Designing a nanobody against a Trichonephila C2 domain-containing protein

The target is a C2 domain-containing protein from Trichonephila, possibly one domain of a longer chain.

Target sequence: MGRIFFVVYYENQEEKLHLFIKEVAFIQGRTGVTKIRNPFIRIYLLPQGKIFATTKVHFETLSPEYNEKFSEKILYHELEKTFLRFLLCDKMDDETYVSFGHVTVPLTEKNMRRNKMTWRDFERH

Starting nanobody, numbered sequentially along the chain: EVQLVESGGGVVQPGGSLRLSCVASRIILSESIVAWYRQTPGNQRDWLATIEIDGSTKYADSVKGRFTVSRDNAKNTVYLQMNSLRPEDTALYYCRDYKYFYWGQGTLVTVSS

Structure prediction before any mutation:
Amino acid sequence: MGRIFFVVYYENQEEKLHLFIKEVAFIQGRTGVTKIRNPFIRIYLLPQGKIFATTKVHFETLSPEYNEKFSEKILYHELEKTFLRFLLCDKMDDETYVSFGHVTVPLTEKNMRRNKMTWRDFERH
Amino acid sequence: EVQLVESGGGVVQPGGSLRLSCVASRIILSESIVAWYRQTPGNQRDWLATIEIDGSTKYADSVKGRFTVSRDNAKNTVYLQMNSLRPEDTALYYCRDYKYFYWGQGTLVTVSS
């Protein structure tokens, strides 16, 4: 469905969660007449349901290279109960969007390493 | 420095075959996810095939059954075998590594009668 390449880490001094989204690769196109997509990512903190960030929309591509950085203050003890959820979305011509993939990453020390690129495959809805 | 170099492109008749090569300097391709893409004028690059670090492979529906990605670790080379070529396969073909995120320069494939 698509593969997100990213770095996530926690900065103790400023109590910030940092997320770098490098790109999403291998996106499958739409079915029907218009095959290409306008992908962007909505990022949530779960279980709270709070939006963490939204990337810019990339138009007419199945391999968007975002190179976007985000950060948000979060206390360390809240972090250990939190999941980072990526929603892979497609911007439609009428300014609406559809979500067509998701992946959820627990914010554990194993998954949060500064300067360590990692990846996850999106799951189809 | 680090370079990916595609080769093997050329002119071929419909139904023909070509094998593309992606050779790398200063990176070990068996330690990277490597993918093939193609691009037609006015369009973004389209993903075609991926070879994983463990050697498993994945394909876009448009090329499944016709294209095969493989790797020769001794030559530090990834291949794309293209069979049953069609005029719509005419494009500039690129390889990309997913350890350092480099693109090759592309090799042109033209399928025409």
């Amino acid at each position: 469905m698509g593969r997100i390449f990213f770095v996530v880490y926690y900065e103790n001094q400023e109590e910030k969660l940092h997320l770098f989204i490098k790109e999403v690769a291998f996106i499958q196109g739409r079915t029907g007449v218009t095959k290409i997509r306008n992908p962007f990512i909505r990022i949530y903190l779960l279980p709270q349901g709070k939006i963490f960030a939204t990337t810019k929309v990339h138009f007419e591509t199945l391999s968007p290279e975002y190179n976007e950085k985000f950060s948000e203050k979060i206390l360390y003890h809240e972090l250990e109960k939190t999941f980072l959820r990526f929603l892979l979305c497609d911007k439609m011509d009428d300014e609406t969007y559809v979500s067509f993939g998701h992946v959820t990453v627990p914010l554990t020390e194993k998954n949060m390493r500064r300067n360590k690129m990692t990846w996850r495959d999106f799951e189809r809805h | 420095e680090v370079q990916l170099v595609e080769s093997g492109g050329g002119v071929v008749q419909p139904g023909g075959s070509l094998r593309l090569s992606c050779v790398a300097s200063r990176i070990i391709l068996s330690e990277s996810i490597v993918a093939w893409y193609r691009q037609t004028p006015g369009n973004q690059r389209d993903w075609l095939a991926t070879i994983e670090i463990d050697g498993s492979t994945k394909y876009a529906d448009s090329v499944k059954g016709r294209f095969t990605v493989s790797r020769d670790n001794a030559k530090n080379t990834v291949y794309l075998q293209m069979n049953s070529l069609r005029p719509e396969d005419t494009a500039l073909y690129y390889c990309r590594d997913y350890k350092y995120f480099y693109w090759g320069q592309g090799t042109l494939v033209t399928v025409s009668s």

All structures and effects on binding described here are computed, not measured.

The first mutant combines I33L in CDR1 with Y98K in CDR3. In the starting template, I33 rests against the target's F5 and W119, while Y98 lies against its F5, A25 and F26. The mutant ranks far lower. It has no reliable modelled position on the target. Putting a charge on a nonpolar patch is a plausible cause, but this pair cannot separate the two changes.

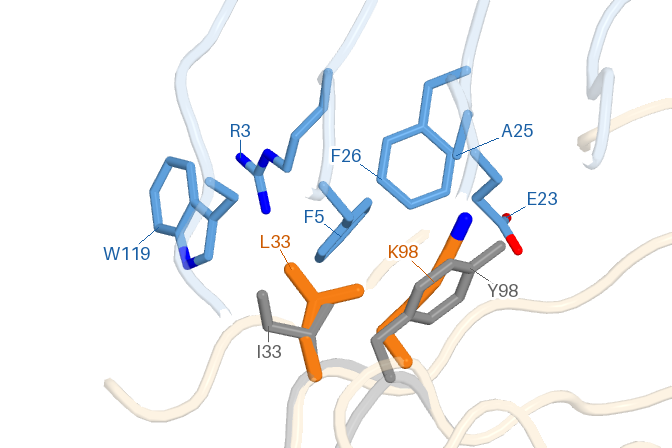
Y98K and I33L overlaid on the template's pose near target F5, A25, F26 and W119, with old side chains gray, new ones orange and target residues blue. Throughout, dashed lines are the polar contacts of just the one model drawn; the text counts only contacts that most of the models share.

R96K alters a CDR3 residue that forms salt bridges with the target's E23 and E65. The change is predicted to strengthen binding, and the mutant becomes the template. Lysine keeps the same salt bridges, so the contacts alone do not explain the gain. Its small charged tip may suit these glutamates better than arginine's broad, flat one.

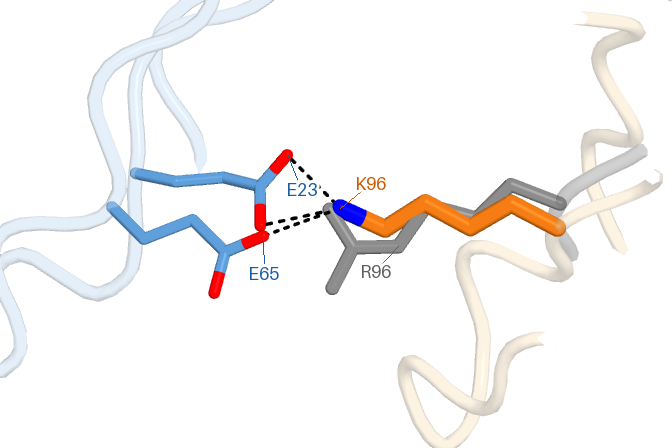
R96K beside target E23 and E65.

Next, I33T replaces the isoleucine touching target F5 and W119, and T50V replaces a CDR2 threonine touching target F26. Predicted affinity increases, and both changes are carried forward. T33 and V50 now both meet F26. In the nanobody framework, W47 gains a hydrogen bond to the backbone of target I27 and a contact with target L62, while Y37 loses its hydrogen bond to target S63. Valine has threonine's shape with a methyl in place of the hydroxyl, which should suit an aromatic neighbor, though the credit here belongs to the pair.

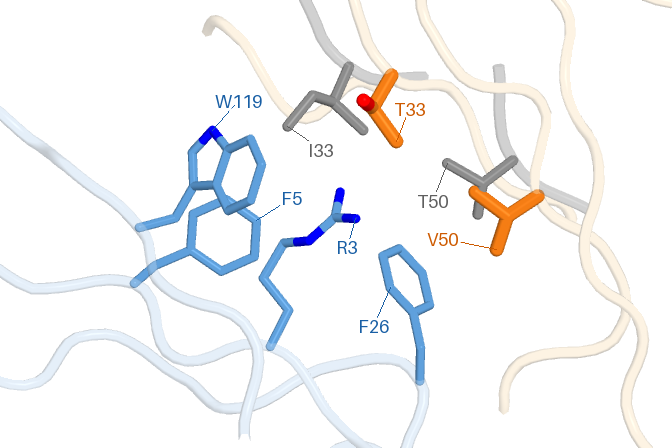
I33T and T50V with target R3, F5, F26 and W119.

F101I replaces a CDR3 ring that lies against the target's F5, K22, E23 and M117. This is predicted to weaken binding greatly. Isoleucine only grazes E23, and a contact gained between framework Q44 and target T61 does not compensate. A shorter, branched side chain seems unable to span the surface that the ring covers.

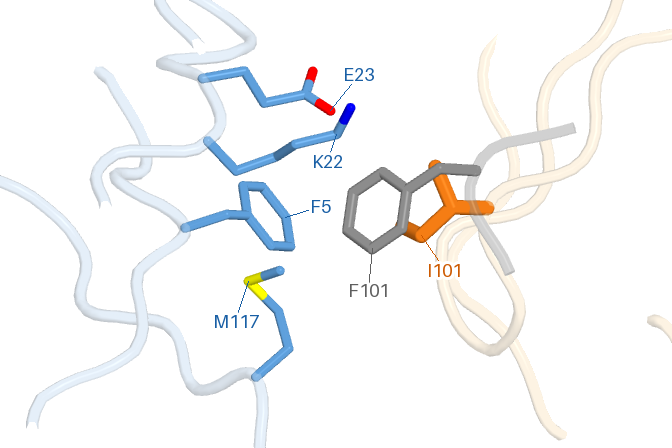
F101I among target F5, K22, E23 and M117.

F101L puts leucine in place of the same ring. This mutant also ranks far below the template. Of the ring's partners, leucine retains only target K22. Because leucine is strongly hydrophobic too, the result suggests that the site depends on the size and flat shape of phenylalanine.

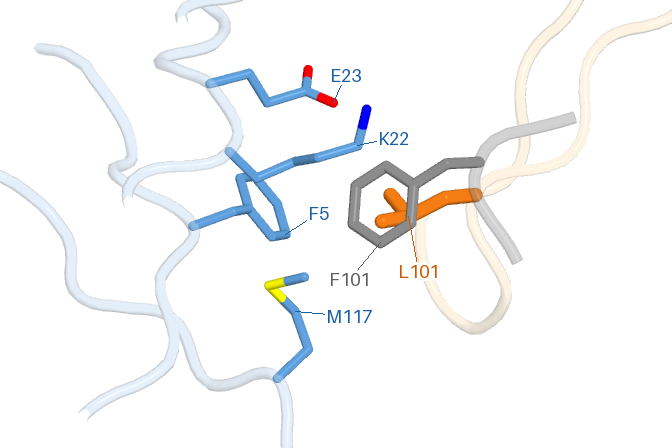
F101L among target F5, K22, E23 and M117.

K96P and F101T together replace the lysine paired with target E23 and E65 and the ring that reaches target F5 and M117. The combination is predicted to be very harmful. No dependable complex emerges. Proline removes the charge and constrains the backbone, while threonine offers little nonpolar surface, so either could be responsible.

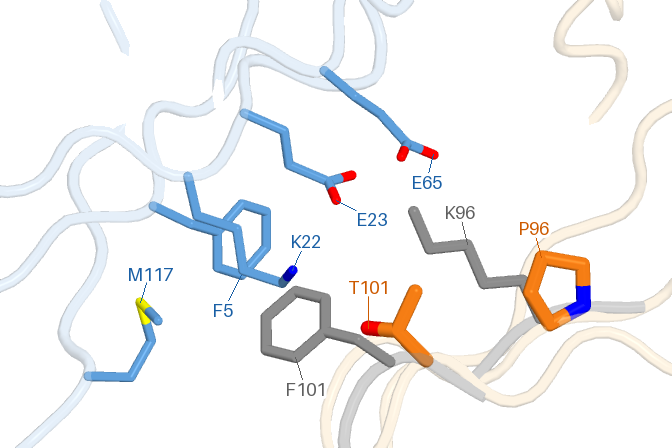
F101T and K96P overlaid on the template's pose near target F5, K22, E23, E65 and M117.

T33Y places a large aromatic residue in CDR1, where threonine touches target F26. Predicted affinity decreases. The tyrosine leaves F26 for the target's R3, F5 and W119, and forms a hydrogen bond with W119. Nanobody W47 also gains contact with target I27, and the backbone of nanobody Y59 hydrogen bonds to target Q28. These contacts do not account for the decline, and they show that a busier interface need not rank higher.

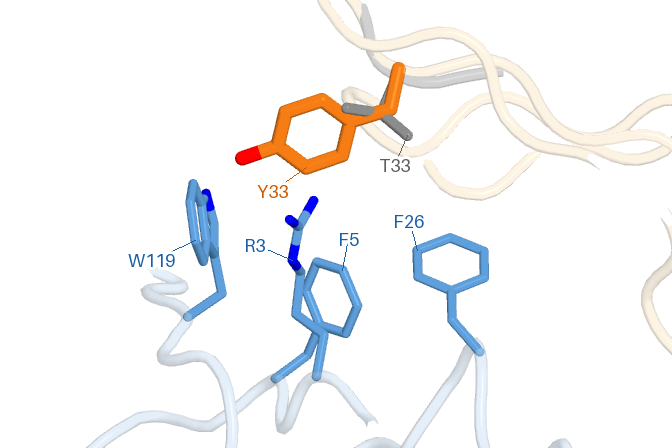
T33Y with target R3, F5, F26 and W119.

With F101V, valine replaces the ring that meets target F5, K22, E23 and M117. The change is predicted to diminish binding sharply. The nanobody can no longer be placed with confidence. Valine is smaller than either isoleucine or leucine and probably leaves still more of this surface uncovered.

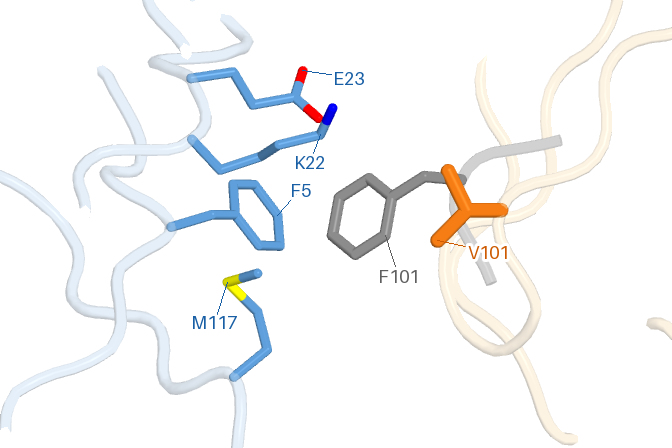
F101V with target F5, K22, E23 and M117.

K96V exchanges the lysine that bridges target E23 and E65 for a short, neutral residue. The mutant ranks lower. Valine makes no lasting contact with the target, and the nanobody adopts a different pose. The salt bridges therefore seem to help set its orientation.

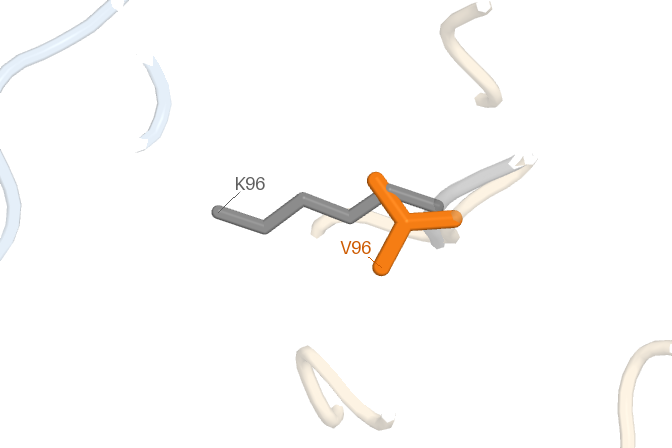
K96V, with the template nanobody overlaid on the mutant's pose.

V50T and K96R restore two starting residues, replacing the valine against target F26 and the lysine at target E23 and E65. Predicted affinity falls steeply. T50 still touches F26, and R96 keeps the salt bridges but comes close to the like charge of target K22. Nanobody Q44 gains contact with target T61, while nanobody W47 loses both its hydrogen bond to the target I27 backbone and its contact with L62. Repulsion at position 96 and added polarity at position 50 may both contribute.

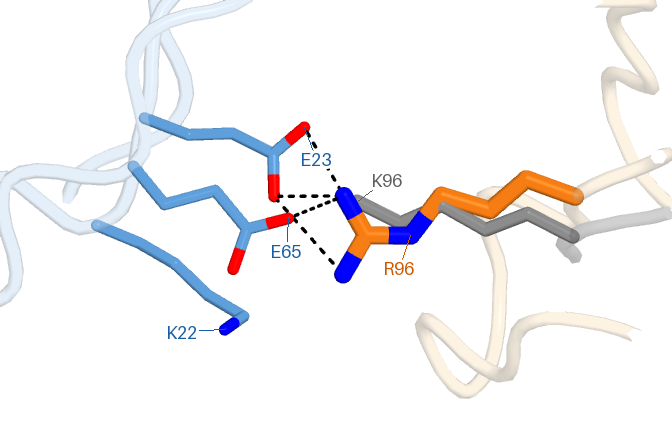
K96R beside target K22, E23 and E65.

Y98W enlarges the CDR3 ring that sits against the target's F5, A25 and F26. It is predicted to weaken binding severely. Tryptophan keeps these partners and adds target E23, and nanobody Q44 gains a hydrogen bond to target T61. However, nanobody K96 loses its salt bridge to target E65, and the framework's Y37 and W47 lose touch with target S63 and L62, respectively. The bulkier ring may lever the neighboring parts of the interface out of place.

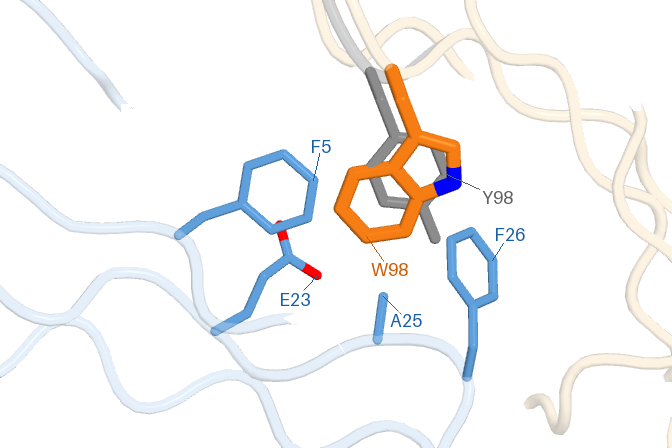
Y98W with target F5, E23, A25 and F26.

The next mutant pairs T33I, at the threonine touching target F26, with I53V, at a CDR2 residue that has no persistent target contact. The pair is predicted to be harmless but no improvement, so the template stays. I33 returns to target F5 and W119, V53 remains out of contact, and nanobody W47 loses target L62. Position 33 appears to accept either residue. Unless I53V masks an effect, this points to T50V as the main source of the earlier joint gain.

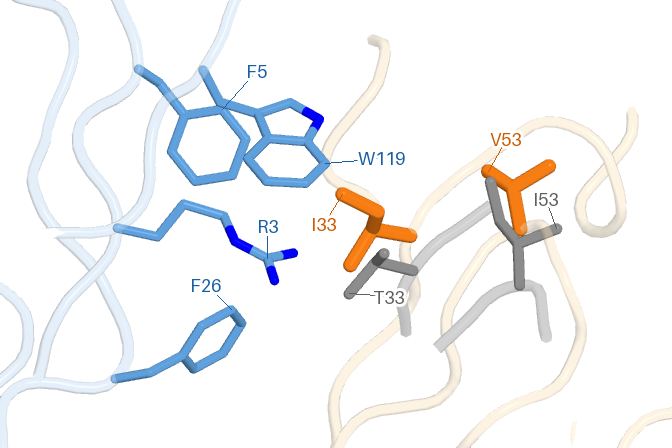
T33I and I53V with target R3, F5, F26 and W119.

V50E introduces a negative charge where valine meets target F26. The mutant ranks much lower. Glutamate still touches F26, but nanobody A35 no longer does, and nanobody W47 loses its hydrogen bond to the target I27 backbone and its contact with L62. A carboxylate is costly to shield from water and probably disturbs the nonpolar cluster around F26. The same W47 contacts disappear in the mutant carrying V50T, consistent with a preference for a nonpolar residue here.

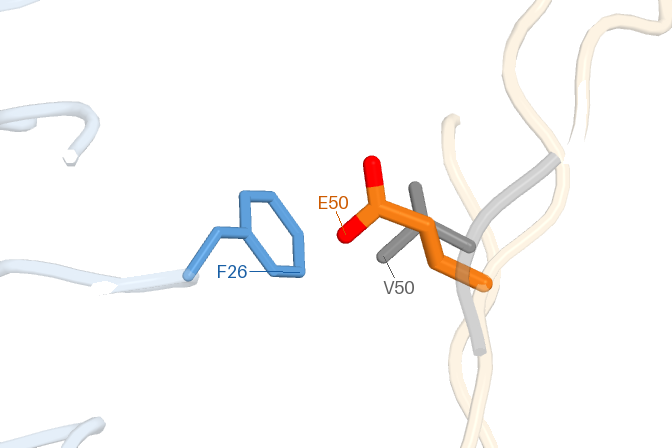
V50E beside target F26.

Y98I and F101N replace two CDR3 rings at once, the first lying against target F5, A25 and F26 and the second against target F5, K22, E23 and M117. Together they are predicted to diminish binding drastically. The modelled placement becomes unreliable. Losing both aromatic partners of F5 is a likely cause, although the share of each change is unknown.

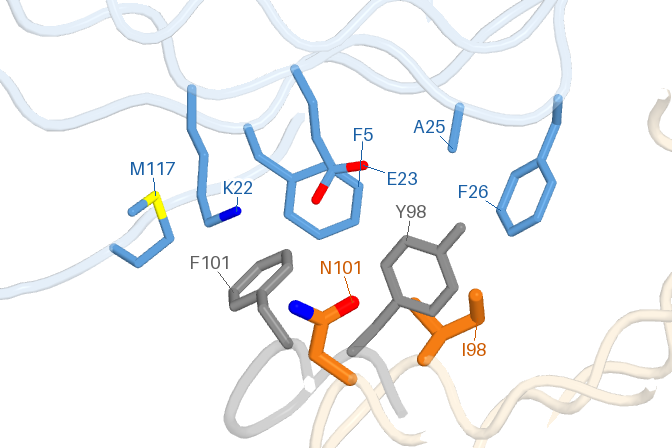
F101N and Y98I with target F5, K22, E23, A25, F26 and M117.

K58F replaces a CDR2 lysine that sits near the target's R3, which is also positively charged. The change is predicted to boost binding, and this mutant becomes the template. Phenylalanine settles against target F26. It probably helps in two ways, by removing an electrostatic repulsion and by extending the nonpolar cluster around the target's ring.

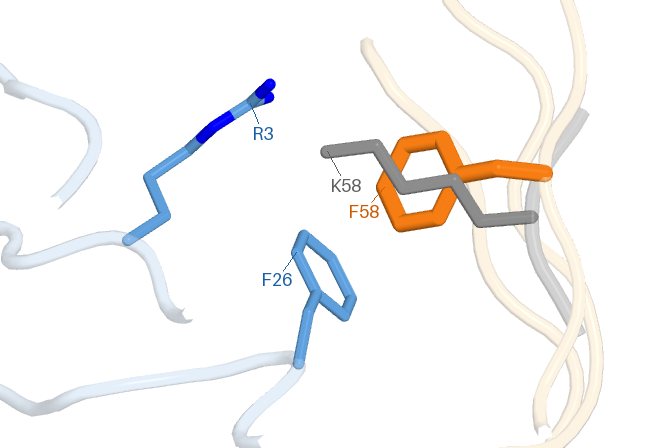
K58F with target R3 and F26.

Y98R puts arginine in place of the tyrosine covering target F5, A25 and F26. Predicted affinity drops sharply. No trustworthy binding arrangement is found. Although arginine has a flat end that can stack on rings, its charge and flexibility seem a poor match for this nonpolar patch.

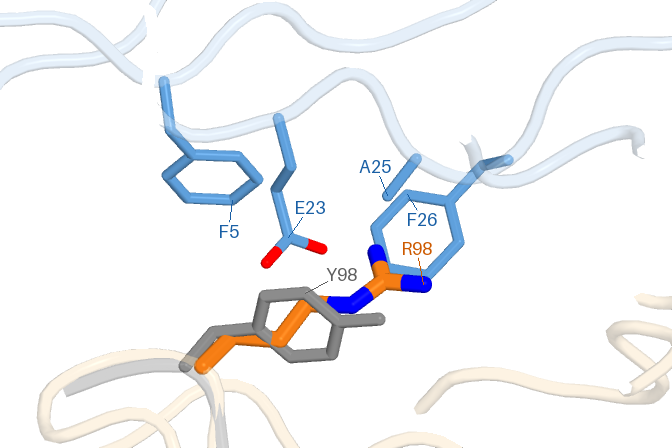
Y98R overlaid on the template's pose near target F5, E23, A25 and F26.

Y98K now appears on its own, replacing the same tyrosine at target F5, A25 and F26. It ranks far below the template. Again the nanobody's position is uncertain, probably because lysine brings a charge and no ring. Since Y98K is sufficient for this effect here, it could also explain the first mutant without any contribution from I33L.

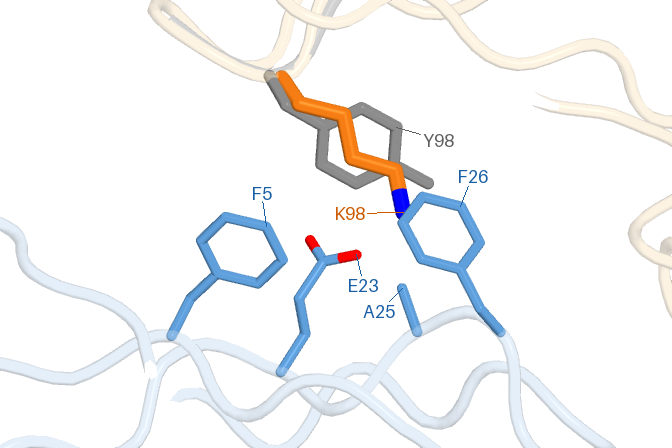
Y98K overlaid on the template's pose near target F5, E23, A25 and F26.

F101P substitutes proline for the ring against target F5, K22, E23 and M117. It is predicted to be highly harmful. Proline holds no consistent contact with the target, nanobody K96 loses its salt bridge to target E65, and nanobody T33 leaves target F26. New contacts from nanobody W47 to target I27 and Q28, and from the nanobody Y59 backbone to Q28, do not make up the loss. The nanobody may be tilting away from the vacated site.

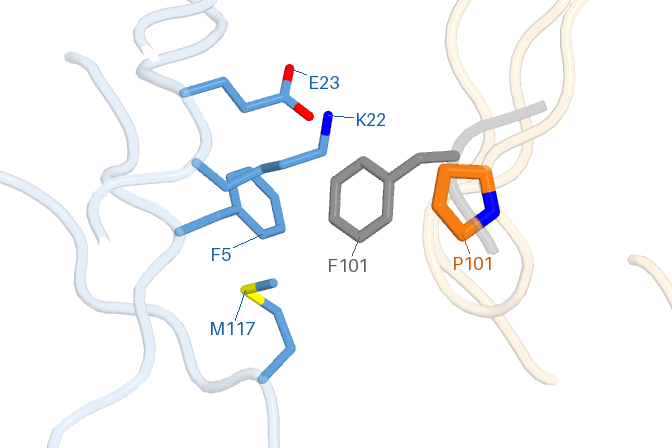
F101P with target F5, K22, E23 and M117.

T33L and Y98G change the threonine beside target F26 and the tyrosine against target F5, A25 and F26. The mutant ranks much lower. It yields no convincing docked structure. Glycine removes the side chain altogether and loosens the loop, making it the likelier cause given the other results at position 98, but T33L is not tested alone.

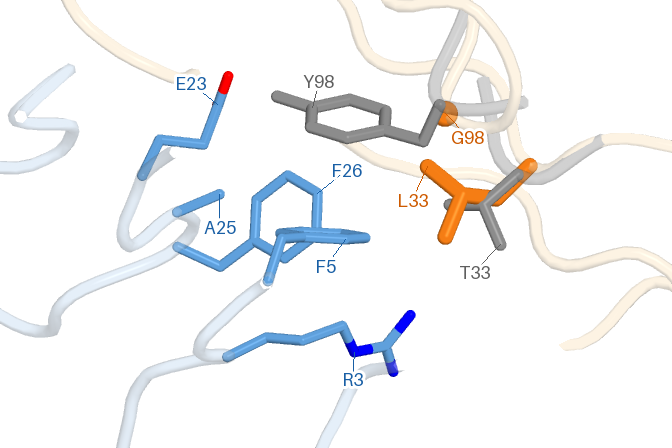
T33L and Y98G overlaid on the template's pose near target R3, F5, E23, A25 and F26.

The best design overall is the template carrying I33T, T50V, K58F and R96K. It ranks far higher than the starting nanobody, and its interface is predicted with confidence.

Final sequence: EVQLVESGGGVVQPGGSLRLSCVASRIILSESTVAWYRQTPGNQRDWLAVIEIDGSTFYADSVKGRFTVSRDNAKNTVYLQMNSLRPEDTALYYCKDYKYFYWGQGTLVTVSS

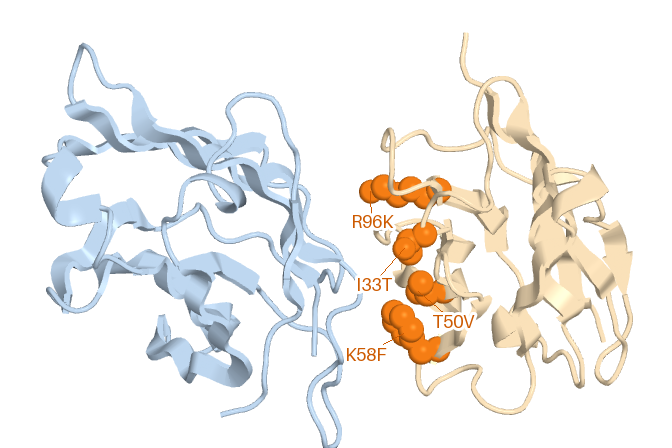
The final complex, with the target pale blue, the nanobody pale orange and side chains that differ from the start shown as orange spheres.

The predictions favor a binder that surrounds the target's F26 with uncharged, largely nonpolar side chains. Here these are T33, A35, W47, V50, F58 and Y98. Valine is preferred at position 50, and phenylalanine is preferred to lysine at 58. Position 33 is more forgiving, apparently accepting threonine or isoleucine, though tyrosine ranks lower.

The most demanding positions are the CDR3 rings that share target F5. The predictions favor tyrosine at 98, also covering target A25 and F26, and phenylalanine at 101, also reaching target K22, E23 and M117. Every mutant altering either ring ranks far lower, even with tryptophan at 98 or leucine at 101.

Polar contacts complete the modelled interface. Lysine is favored over arginine or valine at position 96, where it pairs with target E23 and E65, and nanobody E52 pairs with target R3. In the framework, Q44 and W47 hydrogen bond to the target backbone at F59 and I27, respectively, and Y37 rests on target S63, although E52 and these framework residues are never varied. The predictions argue against charge at positions 50 and 98, positive charge close to target R3, smaller side chains at 101, and added bulk that gains local contacts at the expense of the surrounding fit.